# Nanobody variants against an HTH cro/C1-type domain-containing protein

Target, an HTH cro/C1-type domain-containing protein (possibly one domain of it): MQVRTRIQELRKQGKITQEELADALGVTRQTIISLENGKYNASLQLAYKIARFFDKTIEEVFLFEEEETVCG

Starting nanobody, numbered sequentially along the chain: QVQLQESGGGLVQAGGSLRLSCAASGTDFSKHTMGWYRQAPGKQREWVAGISRSGFTLYADFVKGRFTISRDNAKNTVFLQMNSLKPEDTAVYYCNRIGGDSPGDPDPWGKGTQVTVSS

Folding the sequences together gives this model.
């Protein structure tokens, strides 16, 4: 599932490089790149840390725009 | 407009400590994540630390537990307690907002406060 995020926007507004954010969160720079490109594979804990750092909810940072469809 | 005033810098011996302060006007920074940055001569400005409204903190890797960011929302002020200072920490230190909005113009930088660590 591809999830659009505001991570790049918020990071650039904060003048933080991908490497700086990755190091602070204890992840690789590649992980940050993947999150920014919508190839989300981070744990819930990581998503929460990112959202809290930017003073947002998870849903304000990780944009789940499609309605959930019940599998059936 | 947002105005930022850094203070508390100075000359200190390696291993010493300084406490930097940042006062903000023109913004209610109690509603924003705030950060500290530094720029050494001939280098790009780099992020040092950030603190969310609720007190959640992140630090650059080079800090390694030596610095502590804090905030006093009632005074619209952010602090950076710097311990175990090294000569490579020598730089002009700045504070600014981190994220939160998309204004037409970026927030202006203050003049910064010079930190000089002698060996």
């Amino acid at each position: 599932m591809q999830v659009r995020t505001r991570i790049q926007e918020l990071r650039k507004q904060g003048k933080i490089t991908q490497e700086e954010l990755a190091d602070a969160l204890g992840v690789t720079r590649q992980t940050i790149i993947s999150l920014e490109n919508g190839k989300y594979n981070a744990s819930l804990q990581l998503a929460y840390k990112i959202a809290r750092f930017f003073d947002k909810t998870i849903e304000e940072v990780f944009l789940f725009e499609e309605e959930e469809t019940v599998c059936g | 407009q947002v105005q930022l005033q850094e203070s508390g810098g100075g000359l200190v011996q390696a291993g010493g400590s300084l406490r930097l302060s940042c006062a903000a006007s023109g913004t209610d920074f109690s509603k924003h994540t705030m950060g500290w940055y530094r720029q050494a001569p001939g280098k790009q400005r780099e992020w040092v630390a950030g603190i969310s409204r609720s007190g959640f903190t992140l630090y650059a890797d080079f800090v390694k537990g030596r610095f502590t960011i804090s905030r006093d929302n009632a005074k619209n002020t952010v602090f950076l307690q710097m311990n175990s200072l090294k000569p490579e920490d020598t730089a002009v230190y700045y504070c600014n907002r981190i994220g939160g909005d998309s204004p037409g113009d970026p927030d202006p930088w203050g003049k910064g406060t010079q930190v000089t660590v002698s060996s």

All structures here are predicted, and every binding outcome is computed from them rather than measured.

## 1. I51L, S52T and D101A

The binder takes I51L and S52T in CDR2 and D101A in CDR3. The starting sequence has no reliable pose, so the old residues have no assignable contacts. With these changes included, the binder is predicted to underperform the parent sequence. Its placement remains uncertain, leaving no contacts to explain the decline, and the changes are dropped.

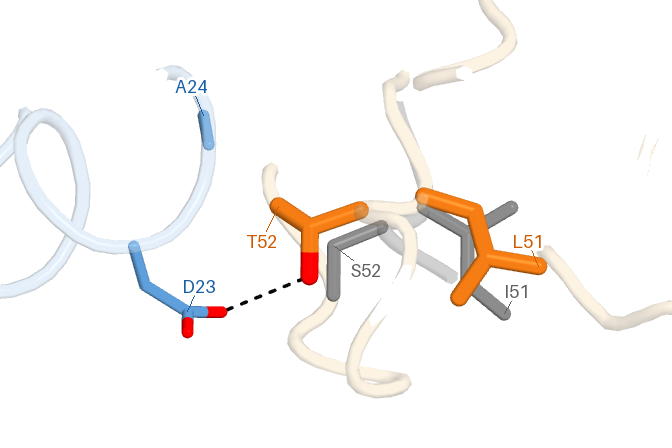
S52T and I51L near target D23 and A24, with the old binder overlaid on the new pose; old side chains are gray, new ones orange and target residues blue. Each close-up shows one of several predicted models, with close polar atoms joined by dashes; the text counts only contacts that most of the models share.

## 2. L58V and G99Y

L58V shortens a CDR2 side chain and G99Y adds a ring to CDR3, again with no known contacts beforehand. The pair weakens predicted binding. The variant still cannot be placed with confidence, so the cause is unclear and the starting sequence stays.

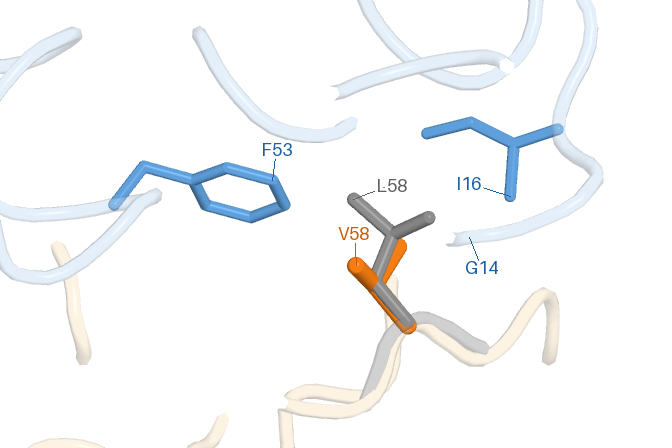
L58V with target G14, I16 and F53, the old binder overlaid on the new pose.

## 3. S52A and R53S

Both changes fall in CDR2 of the still unplaced binder, removing a hydroxyl and a long cationic side chain. This variant is predicted to bind the target more avidly than the parent sequence. A defined pose emerges: binder A52 rests against target F53, and binder S53 hydrogen-bonds to target D55 through backbone and side chain. A short polar residue plausibly lets the loop approach D55 more closely than arginine does. Both changes carry forward.

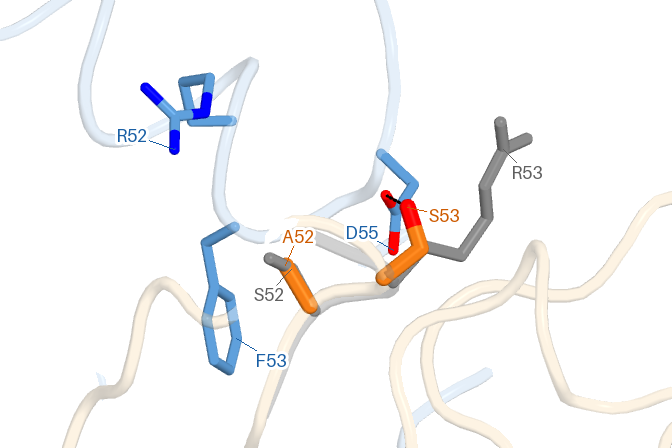
S52A and R53S beside target R52, F53 and D55.

## 4. T33H, S54P, F56W and L58T

In CDR1, binder T33 lies against target F53 and hydrogen-bonds to its backbone and to D55. In CDR2, S54 hydrogen-bonds to target R52, F56 leans on target K49, R52 and F53, and L58 meets target A24, L25 and F53. With all four replaced, the binder is expected to fall far short of the parent sequence. The pose becomes unreliable, probably because so much of the fit around target F53 is disturbed at once. None is kept.

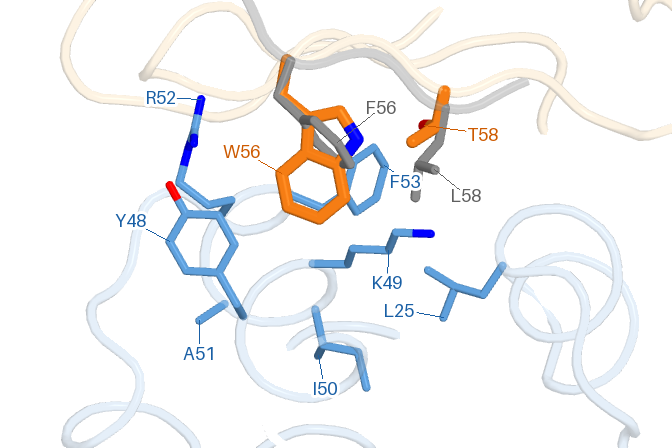
F56W and L58T overlaid on the earlier pose, near target L25, K49, R52 and F53.

## 5. I98R and G100R

In CDR3, binder I98 nestles among target G14, I16, F53 and F54, while the G100 backbone hydrogen-bonds to target Q13. Putting arginine at both positions sharply weakens predicted binding. No trustworthy pose survives. A charge is probably costly in the largely nonpolar site of I98, though the added bulk at 100 may also matter. The parent sequence stands.

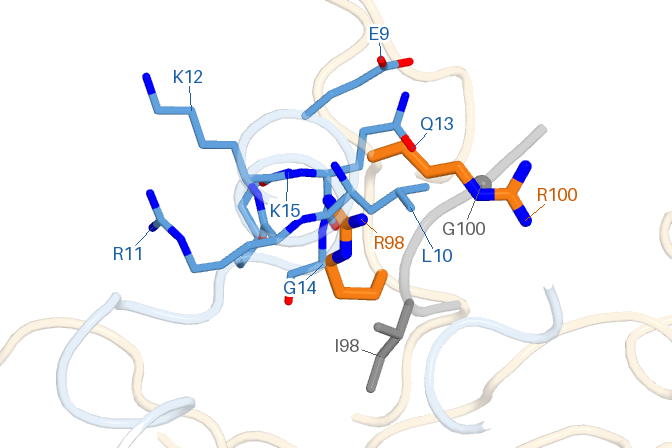
I98R and G100R overlaid on the earlier pose, near target residues E9 through K15.

## 6. P106D

Binder P106, in CDR3, has no consistent contact with the target. The P106D variant is expected to bind more avidly than the parent sequence. The new aspartate forms a salt bridge with target K15, which probably accounts for the gain: an idle position now supplies a complementary charge. P106D is retained.

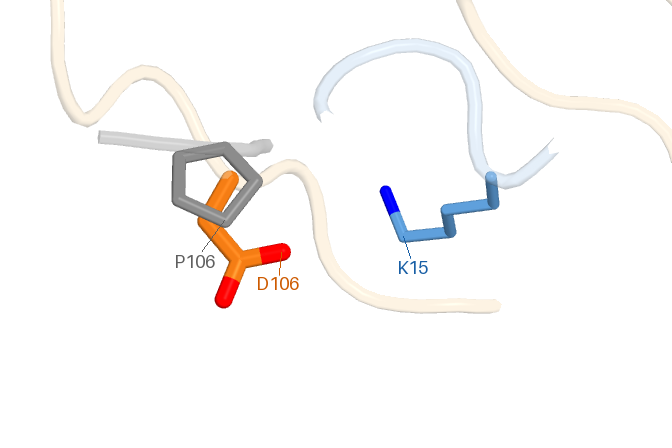
P106D beside target K15.

## 7. Y59E and N96D

Binder Y59 in CDR2 only grazes target A24, and N96 at the base of CDR3 only grazes target K15. As long as Y59E and N96D are included, the binder is predicted to lag far behind the parent sequence. E59 still just brushes A24. D96 forms a salt bridge with K15, but the one from binder D106 disappears. The acids seem to compete for one lysine, although that swap may not explain so large a drop. Both changes are discarded.

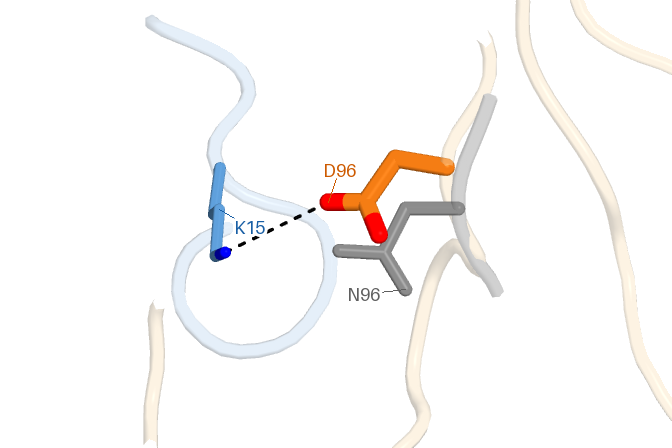
N96D beside target K15.

## 8. I98K

This change alters only binder I98, the CDR3 residue seated among target G14, I16, F53 and F54. I98K greatly weakens modelled binding. The variant loses its defined pose, so a positive charge here is enough to do the damage, probably because burying it against nonpolar groups costs it its water. I98 stays.

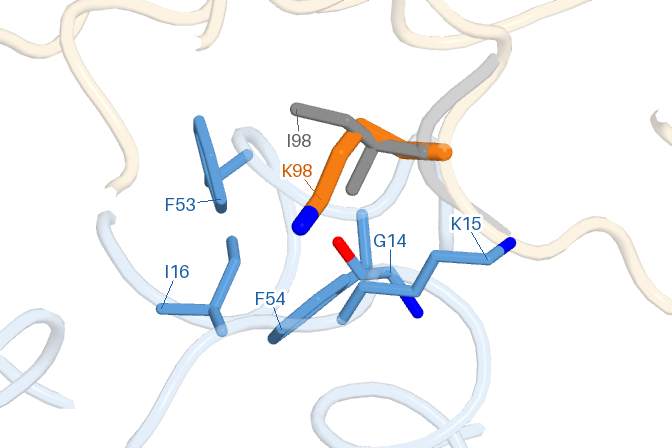
I98K overlaid on the earlier pose, with target G14, K15, I16, F53 and F54.

## 9. G99A

Binder G99 in CDR3 makes only glancing contact with target Q13 and G14. The G99A variant is predicted to bind more tightly than the parent sequence. Its methyl group settles on target F54. Binder I98 also gains a backbone-to-backbone hydrogen bond with target G14, and framework D61 comes to rest on target D23. Alanine probably fills a small gap while steadying the loop, and it joins the parent sequence.

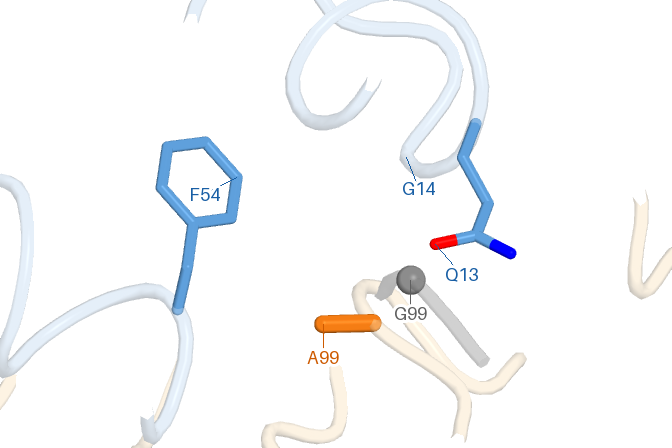
G99A with target Q13, G14 and F54.

## 10. L58M

Binder L58 in CDR2 sits against target A24, L25 and F53. With L58M included, the binder is expected to underperform the parent sequence by a wide margin. Its placement is no longer dependable. Methionine is also hydrophobic, so the site appears to need leucine's compact, branched shape. L58 remains.

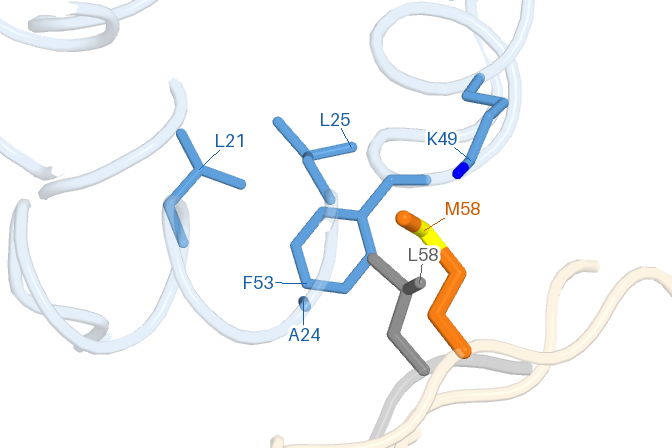
L58M with target L21, A24, L25, K49 and F53.

## 11. P103K

Binder P103 in CDR3 skims target R6, E9 and Q13. P103K leaves predicted binding essentially unchanged. The lysine finds no lasting partner, and binder S102 loses its backbone hydrogen bond to target Q13, suggesting that these peripheral contacts contribute little. The change is not adopted.

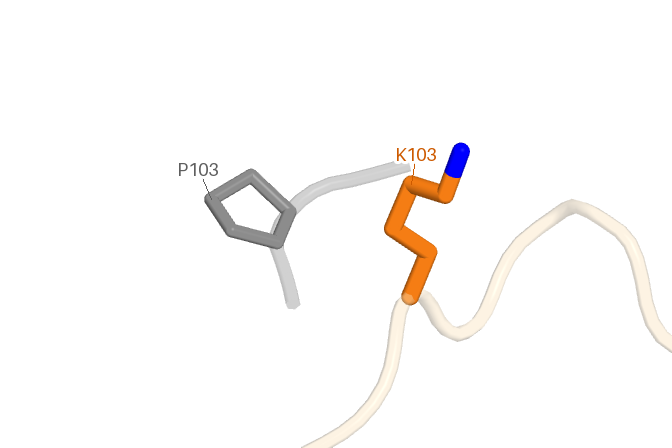
P103K, with the old binder overlaid on the new pose and no target residue close enough to draw.

## 12. I51L and S102I

Binder I51 in CDR2 hardly reaches target F53, while the backbone of S102 in CDR3 hydrogen-bonds to target Q13. The I51L/S102I variant is predicted to bind less avidly than the parent sequence. L51 has no persistent contact, and I102 merely brushes Q13. The same hydrogen bond vanishes harmlessly in variant 11, so its loss is an incomplete explanation. I51L appears in two declining variants but is never tested alone. Neither change is kept.

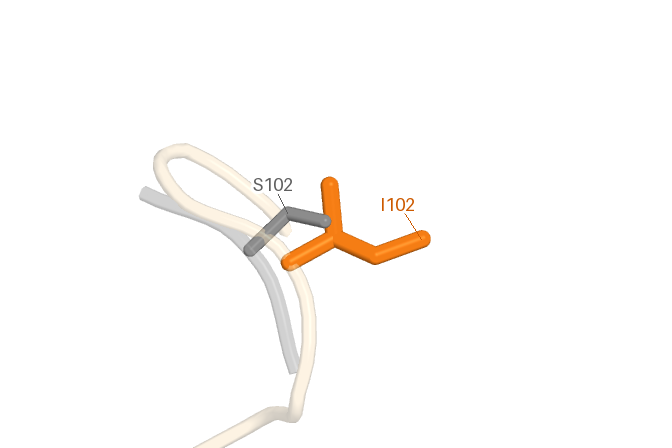
S102I, with no target residue close enough to draw.

## 13. L58Y, I98F, A99I and D106Q

Binder L58 contacts target A24, L25 and F53. I98 occupies its site among target G14, I16, F53 and F54, with a backbone bond to G14. A99 rests on target F54, and D106 pairs with target K15. With these four changes, the binder is predicted to trail the parent sequence badly.

Y58 trades L25 for K49 and hydrogen-bonds to the target backbone at K49 and F53. F98 keeps the packing but loses the backbone bond, I99 extends to target L10 and Q13, and Q106 gives up the salt bridge. Binder T33 and A52 also stop packing against target F53, and Y37 against target K15. The added bulk probably pushes the surfaces out of register. The set is rejected.

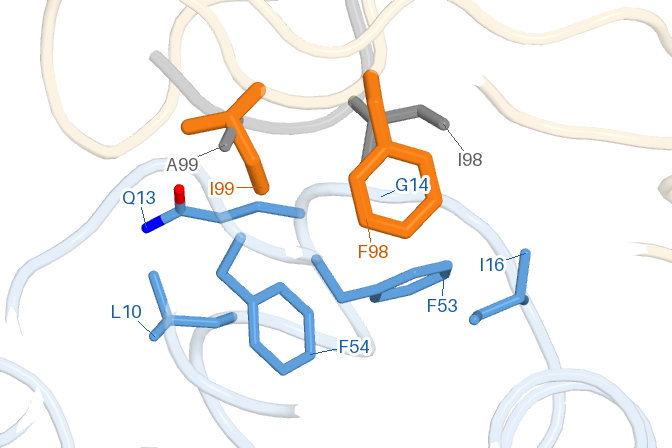
I98F and A99I with target L10, Q13, G14, I16, F53 and F54.

## 14. G100A

The backbone of binder G100 in CDR3 hydrogen-bonds to target Q13 and K56. G100A markedly weakens computed binding. The Q13 bond persists, but the K56 bond is lost. Such a large cost for one methyl group suggests that the loop needs the tight clearance or backbone angles of glycine. G100 stays.

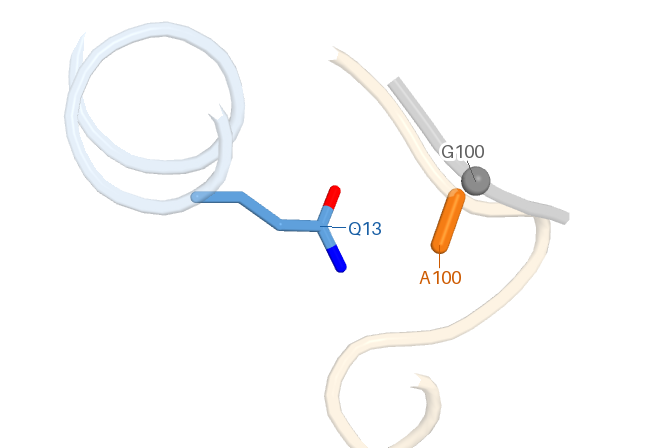
G100A beside target Q13.

## 15. A52S, P103V and D105E

Binder A52 in CDR2 lies against target F53. In CDR3, P103 skims target R6, E9 and Q13, and the D105 backbone hydrogen-bonds to Q13. This variant is expected to bind more avidly than the parent sequence.

S52 preserves the F53 contact, V103 packs against Q13, and E105 lies along target K12 instead of bonding to Q13. Binder G104 gains a backbone hydrogen bond to target K15, while S102 loses its bond to Q13. The gain may come from a reseated CDR3. Restoring the original S52 also hints that R53S is the important change in variant 3. All three changes carry forward.

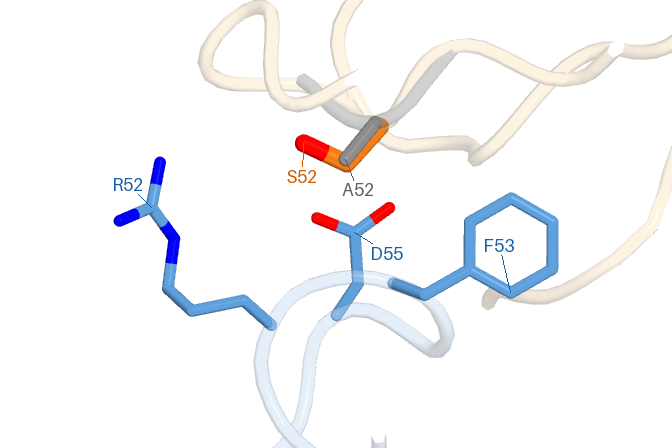
A52S with target R52, F53 and D55.

## 16. H32T, S54T, D101P and G104S

Binder H32 in CDR1 grazes target D55, and S54 in CDR2 hydrogen-bonds to target R52. In CDR3, D101 has no stable contact, and the G104 backbone bonds to target K15. With these changes included, the binder is predicted to outbind the parent sequence. Each new residue repeats its predecessor's contact pattern, and binder R97 adds a backbone hydrogen bond to K15. Gaining a proline and losing a glycine may stiffen CDR3, though no single change can be credited. All four are retained.

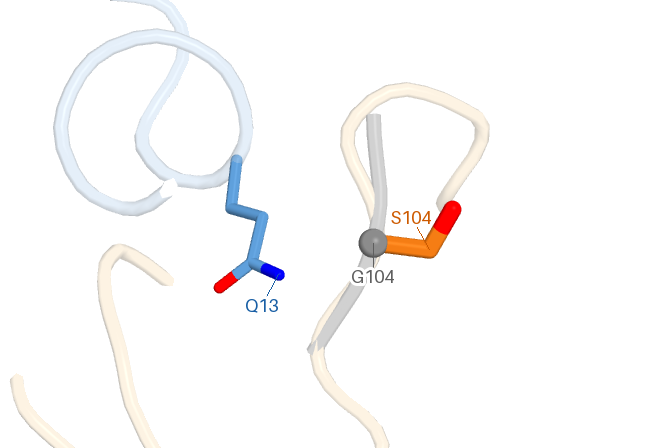
G104S near target Q13.

## 17. L58F, Y59L, A99V and S104Q

Binder L58 sits against target A24, L25 and F53, and Y59 brushes A24. A99 rests on target F54, and the S104 backbone bonds to target K15. Together, these changes severely weaken predicted binding.

F58 exchanges L25 for target R52, L59 skims target D23 and A24, and V99 spreads to target L10 and Q13. Positions 104 and 97 lose their bonds to K15, binder S52 and F56 lose their packing on target F53, and binder D61 sits near the like-charged D23. As in variant 13, larger residues at 58 and 99 may displace their neighbors. The parent sequence is kept.

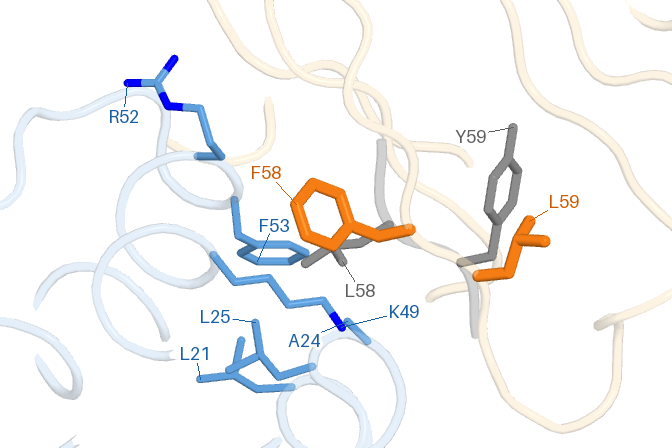
L58F and Y59L with target L21, A24, L25, K49, R52 and F53.

## What the predictions favor

Variant 16 is the best design overall, with a confidently modelled interface and far better predicted binding than the start: QVQLQESGGGLVQAGGSLRLSCAASGTDFSKTTMGWYRQAPGKQREWVAGISSTGFTLYADFVKGRFTISRDNAKNTVFLQMNSLKPEDTAVYYCNRIAGPSVSEDDPWGKGTQVTVSS

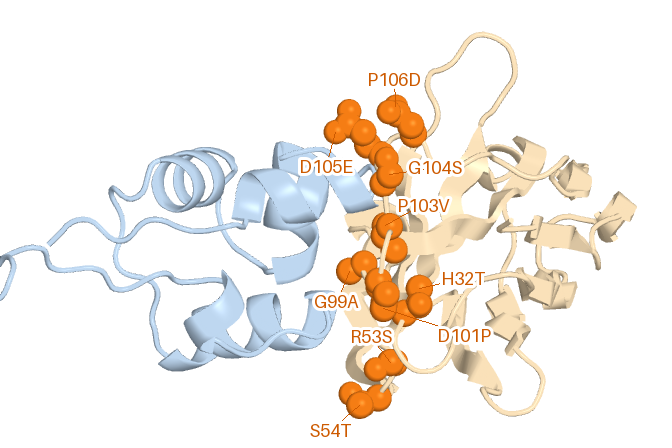
The final complex, with the target pale blue, the binder pale orange and side chains that differ from the start as orange spheres.

The predictions favor a close-fitting, largely nonpolar surface around target F53 and F54. Binder T33, W47, S52, F56, L58 and I98 all meet F53. Leucine at 58 and isoleucine at 98 fare best among the residues tried, alongside a small alanine at 99 against F54 and glycine at 100.

Short hydroxyl side chains suit the polar edge: binder T33 and S53 bond to target D55, and T54 to target R52. Target G14 and K15 anchor the other side, through hydrogen bonds from binder Y37 and the backbones of R97, I98 and S104, with Y37 and W109 packing against K15. Aspartate at 106 helps when introduced, although its salt bridge is not among the final model's main contacts.

The changes to avoid are a positive charge at 98, methionine at 58 and even a methyl group at 100. Aromatics at 58, residues larger than alanine at 99 and a competing acid at 96 also look unfavorable, but they are tested only in combination with other changes.